# An antibody Fv against a bacterial universal stress protein

Target sequence: MSFQRILIAVDDDPIAAHAADVGIGLARSLQAQVALVHSIDPSPIFTPESGVEATELALRAAQEGARLMADFRAKLPAESHVLQFIPQGAPGDEIVRAAKEWEADLIVVGSHGRRGLTRTLVGSVAEAVMRKSPCPILVVRAKE

Starting Fv, with heavy and light chains each numbered sequentially: VH: QVQLVQSGGGLVKPGGSLRLSCAASGFDFDGYDMSWIRQAPGKGLEWVSDISASGSYTEYADFVKGRLTISRDNVKNSMYLHMNSLRVEDTAVYYCARENNRFYVWGQGTLVTVSA VL: EIVMTQSPGTLSLSPGETATLSCRASQMDEYGYLAWYQQRRGQAPRLLIYGAKRRATDTPDRFRGSGSGTDFILTISRLEPEDFAVYYCQYDSDGSLTFGQGTKLEIK

Backbone model:
Amino acid sequence: MSFQRILIAVDDDPIAAHAADVGIGLARSLQAQVALVHSIDPSPIFTPESGVEATELALRAAQEGARLMADFRAKLPAESHVLQFIPQGAPGDEIVRAAKEWEADLIVVGSHGRRGLTRTLVGSVAEAVMRKSPCPILVVRAKE
Amino acid sequence: QVQLVQSGGGLVKPGGSLRLSCAASGFDFDGYDMSWIRQAPGKGLEWVSDISASGSYTEYADFVKGRLTISRDNVKNSMYLHMNSLRVEDTAVYYCARENNRFYVWGQGTLVTVSA
Amino acid sequence: EIVMTQSPGTLSLSPGETATLSCRASQMDEYGYLAWYQQRRGQAPRLLIYGAKRRATDTPDRFRGSGSGTDFILTISRLEPEDFAVYYCQYDSDGSLTFGQGTKLEIK
Repeated sequence: MSFQRILIAVDDDPIAAHAADVGIGLARSLQAQVALVHSIDPSPIFTPESGVEATELALRAAQEGARLMADFRAKLPAESHVLQFIPQGAPGDEIVRAAKEWEADLIVVGSHGRRGLTRTLVGSVAEAVMRKSPCPILVVRAKE
Repeated sequence: QVQLVQSGGGLVKPGGSLRLSCAASGFDFDGYDMSWIRQAPGKGLEWVSDISASGSYTEYADFVKGRLTISRDNVKNSMYLHMNSLRVEDTAVYYCARENNRFYVWGQGTLVTVSA
Repeated sequence: EIVMTQSPGTLSLSPGETATLSCRASQMDEYGYLAWYQQRRGQAPRLLIYGAKRRATDTPDRFRGSGSGTDFILTISRLEPEDFAVYYCQYDSDGSLTFGQGTKLEIK
């Protein structure tokens, strides 16, 4: 068995960025297909004192997700076919859903956002993916 | 609509106990870590405690040291702060907040006053 | 332990002016993660900036975060009356979560 369909969870925090670099490096070494996933937080629609209409907030959220995704896509060869998932929802659930939909055979995820590093092995996103994943998972810790 | 609604504050004497509640709606509560953050009158924000999405891990600021206990009920979409052995310096507004590398969703705050 | 120091403590300006608020971490953390919050009187804090420079979706574009390493800046251009509030930075590093002491932006 070799990992040929690697789903990489991406986010803007440094541990997630490091995990993406590790996953991309692994995929290159294995000549694997890559998909990227980043979950958008829809919460801006529920902050009315901002003075911004709900339609505009939804557009801004989509644009930010696309910009973050483009930054990670740029780390892969321009000629490669890289599927990109930008769902809305709880990150752990959406990562698992993307893995099932795309039939990933490996999920790469960062260990934490930054919380509990001294006392836990993994944060809540990694924990949720570990419990529910349809395939093996690579959990990437902070670089020492 | 994403919101956190708090309840359970009030006036207690030093050494007393309270339970603060934070009810979530409009999002998948069990998919997110939750935090308590407090603010003494006229002072800044201070992190108190975290609980992981599943409830499997908790963490506390050093000043808490066994006096406060965080818990959650993912069936009732609620988080709690169980406060014991309260001191005058625990007087503050207590906020619950949903965490995803930042505190984007906040409750309205609950005042706890500890006074003889 | 990382201490976050904000300056100035109080900043008095008029609407239309530009505010510059500073936040400094006591030491560098490679995996540090900085956020800025606004708190109006009698309200819960509101996330403005995360990842040092990314605006929360509902944050007006006159708010700009910058800086890296140990030194971070929040710039508020064309101040509106509702911008006169207290601002907190928050640094998340090595299992530590720390708020700065706050900068009060008050109307002159």

All structures and binding effects described here are computed predictions, not measurements.

## Variant 1

Heavy Tyr32Leu replaces a CDR-H1 ring that rests on target Ala90, while light Asp29Phe changes a CDR-L1 residue with no stable contact. The calculation strongly disfavors the pair.

Leu32 only grazes target Pro91, Phe29 finds no partner, and heavy Ser54 and Ser56 lose their hydrogen bonds to target Glu127. Removing the ring may unseat the heavy chain, although neither swap is isolated.

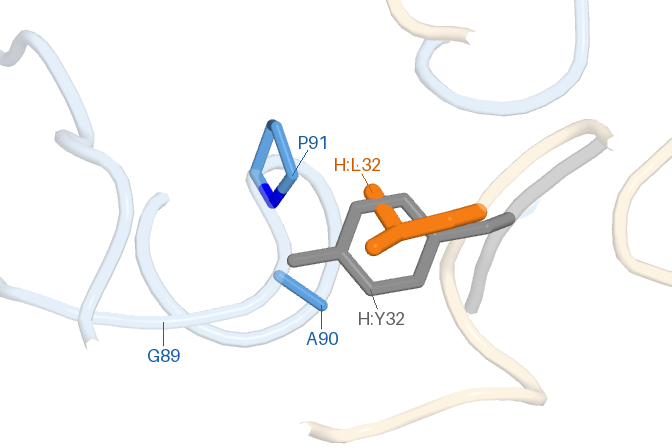
Heavy Tyr32Leu beside target Gly89, Ala90 and Pro91, with the old side chain gray, the new one orange and target residues blue. In every panel, a dashed line is a polar contact in that particular model; the description keeps to bonds found in a majority of the models.

## Variant 2

Heavy Phe103Trp enlarges a CDR-H3 residue that has no lasting target contact. Light Arg54Tyr, in CDR-L2, removes a salt bridge and packing with target Asp12. This variant is heavily disfavored.

No reliable binding arrangement emerges, so there are no new contacts to read. Losing a positive charge beside an acidic loop is one plausible cause; tryptophan crowding the antibody itself is another.

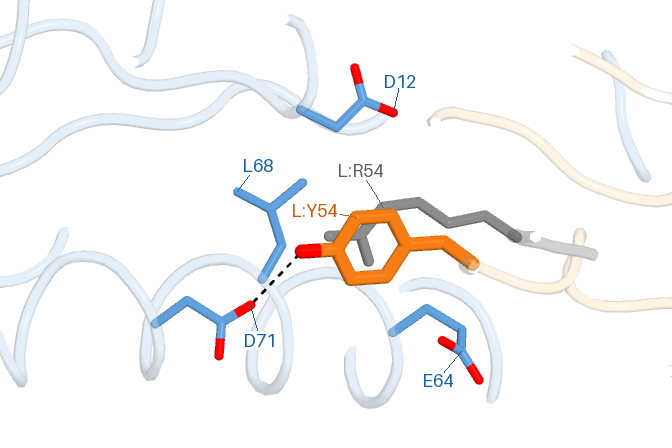
Light Arg54Tyr with target Asp12, Glu64, Leu68 and Asp71.

## Variant 3

Heavy Tyr104Phe takes the hydroxyl off a CDR-H3 ring lying against target Ser43 and Pro44. In CDR-L3, light Asp94Ser alters a residue that brushes target Arg114, Leu117 and Thr118. The calculation disfavors the combination.

Phe104 now packs against target Arg115, and Ser94 has no steady partner. Heavy Asn100 gains a hydrogen bond to target Asp41, but heavy Arg98 loses its bond to target Ser43. The Fv appears to have shifted, weakening its modelled grip around Ser43.

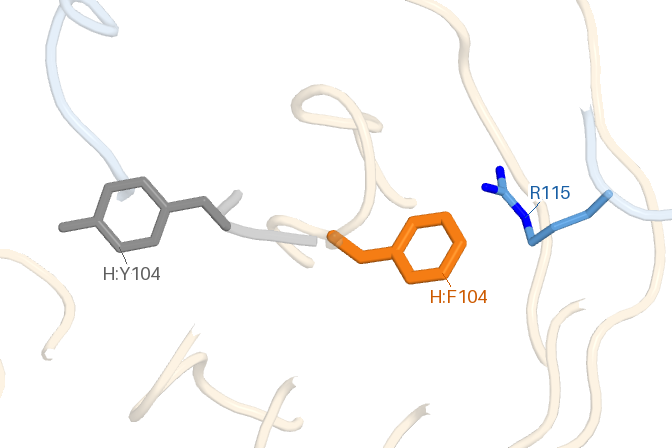
Heavy Tyr104Phe near target Arg115, with the old binder superimposed on the new pose.

## Variant 4

Heavy Asp28Pro removes a CDR-H1 carboxylate close to target Asp93, and light Gly95Asp adds one in CDR-L3, where glycine skims target Gly116. These swaps are favored by the calculation, and both enter the template, the design on which later variants are built.

Pro28 lightly touches target Ala90, while Asp95 makes no persistent contact. Relief of repulsion between two acids is a likely contributor, though Asp95 could also suit the arginine-rich target loop nearby.

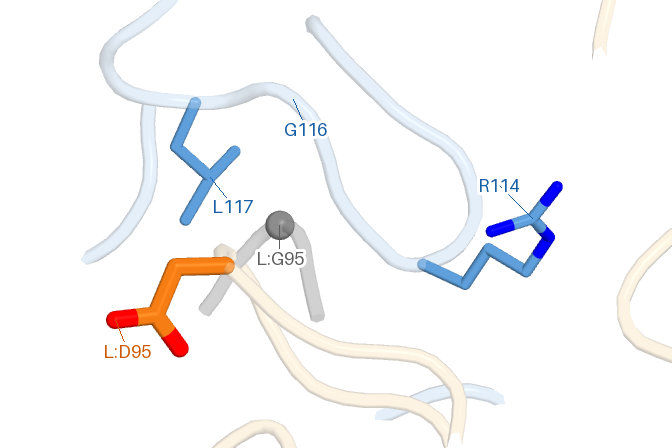
Light Gly95Asp with target Arg114, Gly116 and Leu117.

## Variant 5

Heavy Ser56Ile and Tyr57Ser change CDR-H2, where the serine hydrogen-bonds to target Glu127 and the tyrosine packs against target Arg119 and Thr120. Heavy Asn101Ser shortens a CDR-H3 residue lying on target Gly113 and Arg114. The trio is disfavored.

Ile56 and Ser101 keep only glancing contacts, Ser57 meets target Leu121, and light Asp94 loses hydrogen bonds to target Leu117 and Thr118. Isoleucine has no hydroxyl to offer Glu127, which may account for part of the cost.

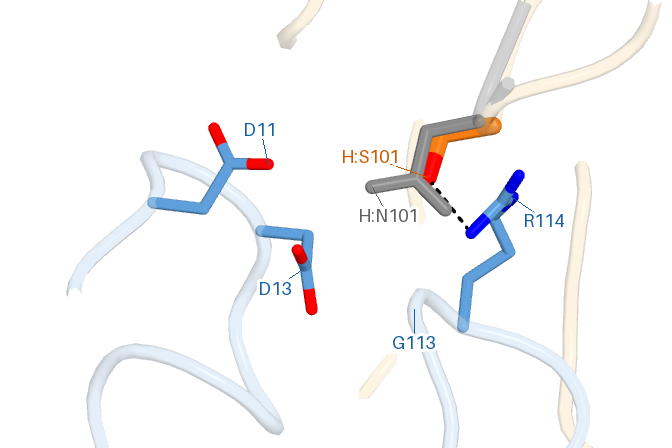
Heavy Asn101Ser with target Asp11, Asp13, Gly113 and Arg114.

## Variant 6

Heavy Pro28Arg replaces the proline near target Ala90. Light Tyr50Trp enlarges a framework residue just reaching target Asp12, and light Arg54Thr removes salt bridges to target Asp12 and Glu64. Against the template, the calculation disfavors this set.

Arg28 pairs with target Asp93 but also approaches the like-charged target Lys132. Trp50 packs against Asp12, Thr54 hardly reaches Glu64, and light Tyr33 lets go of Asp12. As in variant 2, losing Arg54 may leave this acidic patch poorly matched.

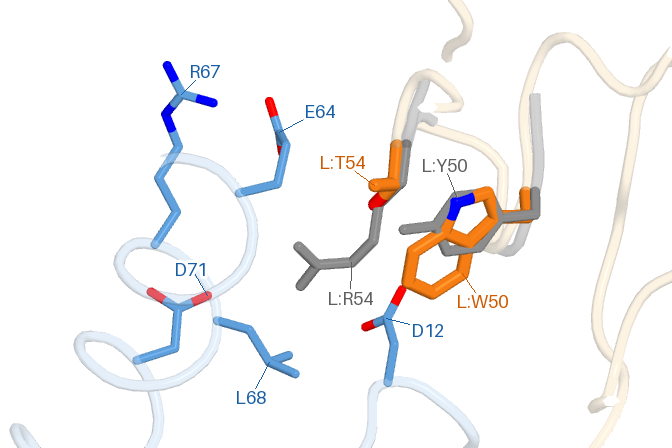
Light Arg54Thr and Tyr50Trp with target Asp12, Glu64, Arg67, Leu68 and Asp71.

## Variant 7

Heavy Tyr32Asn removes the ring on target Ala90. Light Tyr33Gly deletes a CDR-L1 side chain that hydrogen-bonds to target Asp12 and packs against it and Asp13. The result is strongly disfavored.

The complex cannot be modelled with confidence. Each chain has given up a broad aromatic surface, which probably matters, but their shares cannot be separated.

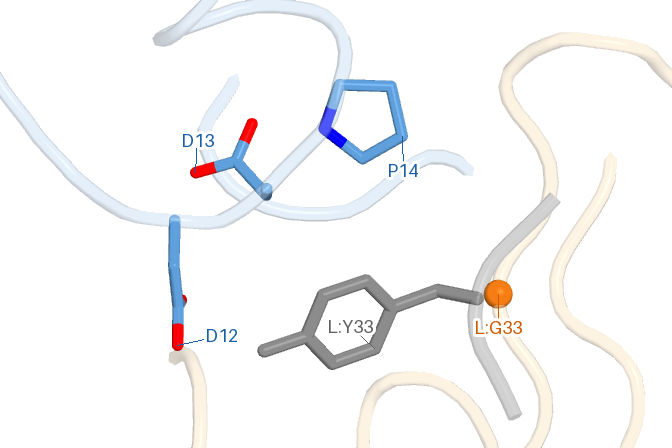
Light Tyr33Gly with target Asp12, Asp13 and Pro14.

## Variant 8

In CDR-H2, heavy Glu59Trp replaces an acid salt-bridged to target Arg115 and Arg119. Light Ser93Asp adds a charge in CDR-L3, at the fringe of target Arg114 and Arg115. The calculation disfavors these swaps.

Trp59 packs against target Arg119 and Thr120, while Asp93 remains peripheral. Heavy Tyr57 comes off Arg119, and light Tyr33 stops packing against target Asp12. Aromatic bulk seems a poor substitute for charge pairing on this basic loop.

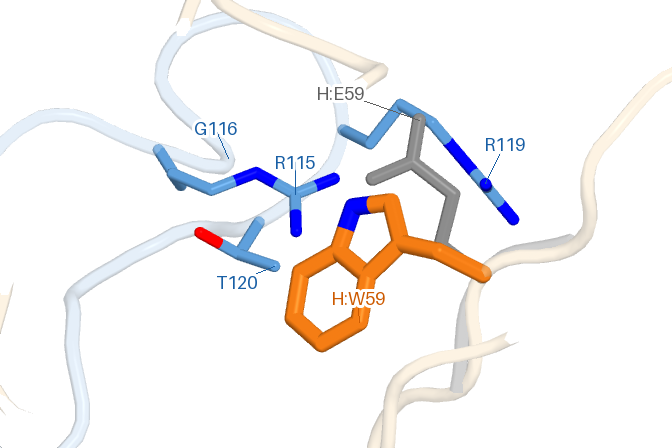
Heavy Glu59Trp with target Arg115, Gly116, Arg119 and Thr120.

## Variant 9

Heavy Tyr57Ser removes the ring from target Arg119 and Thr120. Light Asp94Leu replaces an acid that now hydrogen-bonds to the backbone of target Gly116, Leu117 and Thr118, and to the Thr118 side chain. The calculation is essentially indifferent, and the template stays.

Ser57 grazes Thr120, Leu94 grazes target Ile15 and Thr118, and light Asp92 loses its salt bridge to target Arg115. The contacts do not explain why so much can go at no apparent cost.

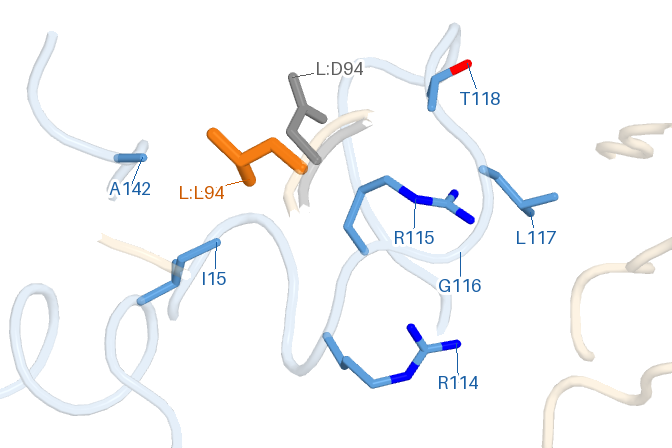
Light Asp94Leu with target Ile15, Arg114 through Thr118, and Ala142.

## Variant 10

Heavy Ala53Gly trims a CDR-H2 residue whose backbone hydrogen-bonds to target Ser124. Light Asp94Leu again removes the bonds to the target's Gly116–Thr118 stretch, and light Asp95Glu lengthens an acid with no regular partner. The calculation favors this variant, so all three swaps join the template.

Leu94 settles against target Ala142, Glu95 brushes target Arg115, and Gly53 only just touches Ser124. Elsewhere, heavy Asp33 gains a hydrogen bond to the Ser124 backbone, heavy Tyr57 moves from target Arg119 to Val122, and heavy Asn101 packs against target Asp13. A small reseating with new hydrophobic contacts could explain the gain, but no single swap can claim it.

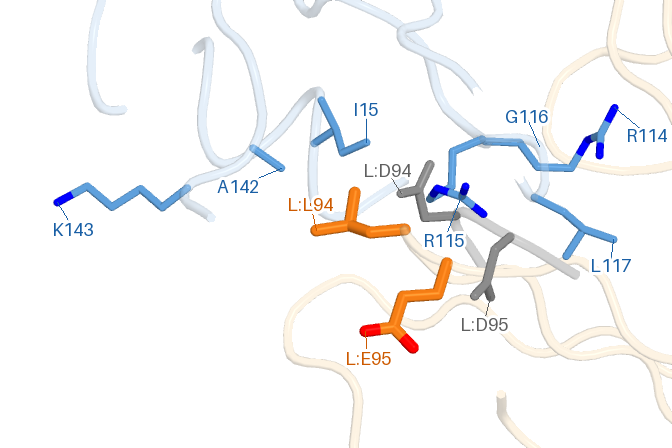
Light Asp94Leu and Asp95Glu with target Ile15, Arg114 through Leu117, Ala142 and Lys143.

## Variant 11

Heavy Glu99Leu neutralizes a CDR-H3 acid at the edge of target Arg114, and light Ser93Asp charges a residue skimming target Arg115. The pair is sharply disfavored.

Leu99 brushes Arg115, and Asp93 has no stable contact. Heavy Arg102 gains a salt bridge to target Asp12, but light Tyr33 loses its packing there, as does light Asp92 on Arg114. Glu99 may matter through longer-range attraction. However, Ser93Asp also accompanied the loss of Tyr33 packing in variant 8, so it is equally suspect.

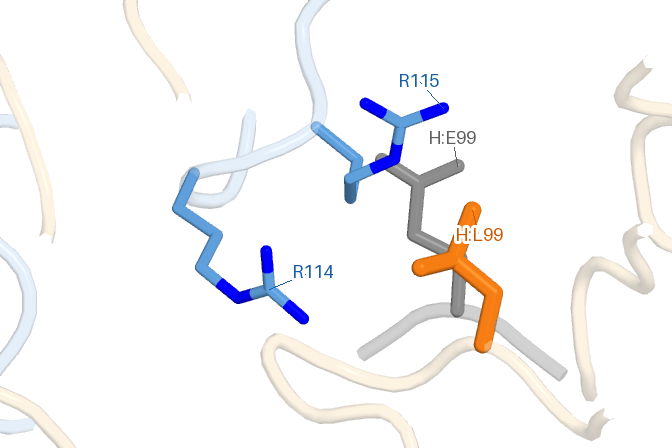
Heavy Glu99Leu with target Arg114 and Arg115.

## Variant 12

Heavy Tyr57Ser removes packing against target Val122 and Glu127, and heavy Asn101Ser replaces an amide hydrogen-bonded to target Asp11 and Asp13. Light Glu95Asp shortens the acid near target Arg115. The variant is neither favored nor disfavored, leaving the template unchanged.

Ser57 hydrogen-bonds to target Thr120, Ser101 still packs against Asp13, and Asp95 skims target Arg114 and Gly116. Serine seems tolerable at both heavy positions. That points toward Ser56Ile as the liability in variant 5, although the templates differ.

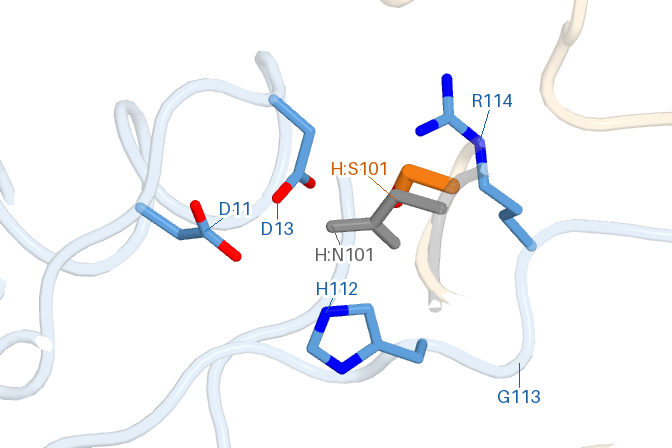
Heavy Asn101Ser with target Asp11, Asp13, His112, Gly113 and Arg114.

## Variant 13

Light Tyr33Asn replaces the ring that covers target Asp12 through Pro14 and hydrogen-bonds to Asp12. Light Tyr50Pro and Gly51Arg alter framework and CDR-L2 residues that lightly touch Asp12, with Tyr50 also skimming target Glu64. The calculation strongly disfavors the set.

Arg51 packs against Asp12 and Pro14 and bonds to the Asp12 backbone, but Asn33 retains only Pro14, and Pro50 makes no steady contact. Heavy Tyr104 also leaves target Ser43 and Pro44. Losing Tyr33 may be costly, as in variant 7, and proline could distort the framework.

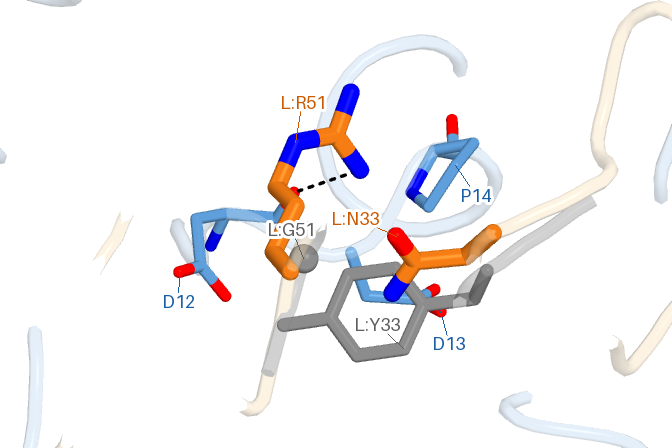
Light Tyr33Asn and Gly51Arg with target Asp12, Asp13 and Pro14.

## Variant 14

Heavy Ser35Asn in CDR-H1 and Asp50Arg in CDR-H2 change residues with no stable target contact in this template. Heavy Tyr104His shrinks the ring on target Ser43 and Pro44. This combination is disfavored by the calculation.

Asn35 stays out of contact, Arg50 brings positive charge close to target Arg114, and His104 scarcely reaches Ser43 and Pro44. Repulsion and thinner packing probably outweigh the gains, which include a salt bridge from heavy Arg102 to target Asp12.

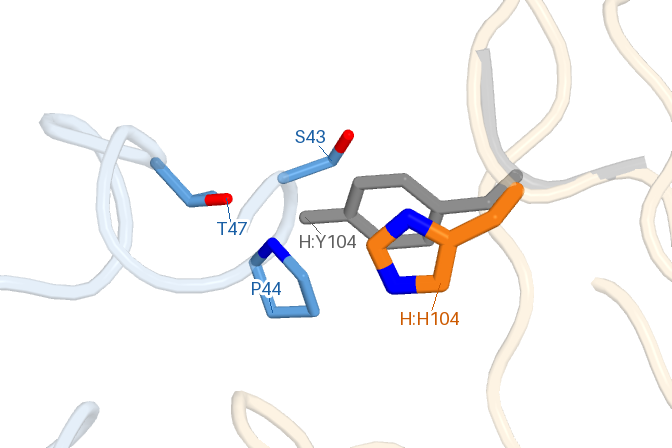
Heavy Tyr104His with target Ser43, Pro44 and Thr47.

## The final template and what the target wants

Variant 10 is the best design, carrying heavy Asp28Pro and Ala53Gly with light Asp94Leu and Gly95Glu. The calculation strongly favors it over the start and models its interface confidently.

Final Fv: VH: QVQLVQSGGGLVKPGGSLRLSCAASGFPFDGYDMSWIRQAPGKGLEWVSDISGSGSYTEYADFVKGRLTISRDNVKNSMYLHMNSLRVEDTAVYYCARENNRFYVWGQGTLVTVSA VL: EIVMTQSPGTLSLSPGETATLSCRASQMDEYGYLAWYQQRRGQAPRLLIYGAKRRATDTPDRFRGSGSGTDFILTISRLEPEDFAVYYCQYDSLESLTFGQGTKLEIK

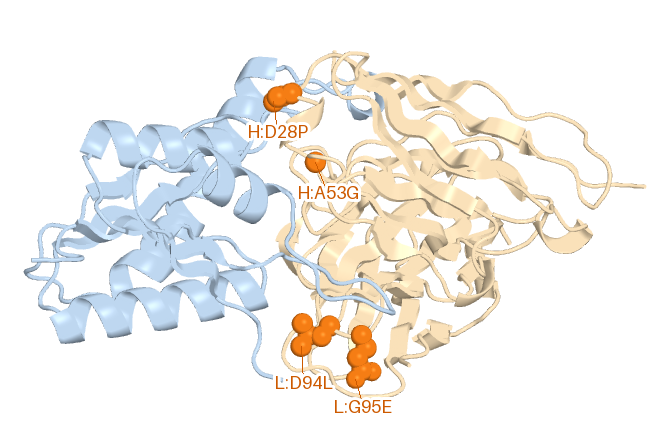
The final complex, with the target pale blue, the binder pale orange and side chains that differ from the start shown as orange spheres.

Because swaps always came in groups, the preferences at individual positions are inferences. At the target's acidic patch around Asp12, the predictions favor light Tyr33 for packing and hydrogen bonding, and light Arg54 for salt bridges to Asp12 and Glu64. The target's basic Arg114–Arg119 loop suits acids at heavy 59 and light 92, and possibly heavy 99.

Tyrosines at heavy 32 and 104 cover target Ala90–Pro91 and Ser43–Pro44, while heavy Arg98 pairs with target Asp41. Heavy Asp33 bonds to target Ser124, and the small hydroxyls of heavy Ser54 and Ser56 suit target Glu127. Leucine fits at light 94 beside target Ala142, and heavy 57 and 101 appear to tolerate serine. Light Tyr31, on target Pro14 and Ile15, and light Thr57, on target Pro44, Leu57 and Ala61, also support the interface but are untested.

The predictions argue against replacing the tyrosines at heavy 32, heavy 104 and light 33, or giving up light Arg54 or heavy Glu59 for new packing. They also discourage an acid at heavy 28 or light 93, and a positive charge at heavy 50, facing the target's arginines.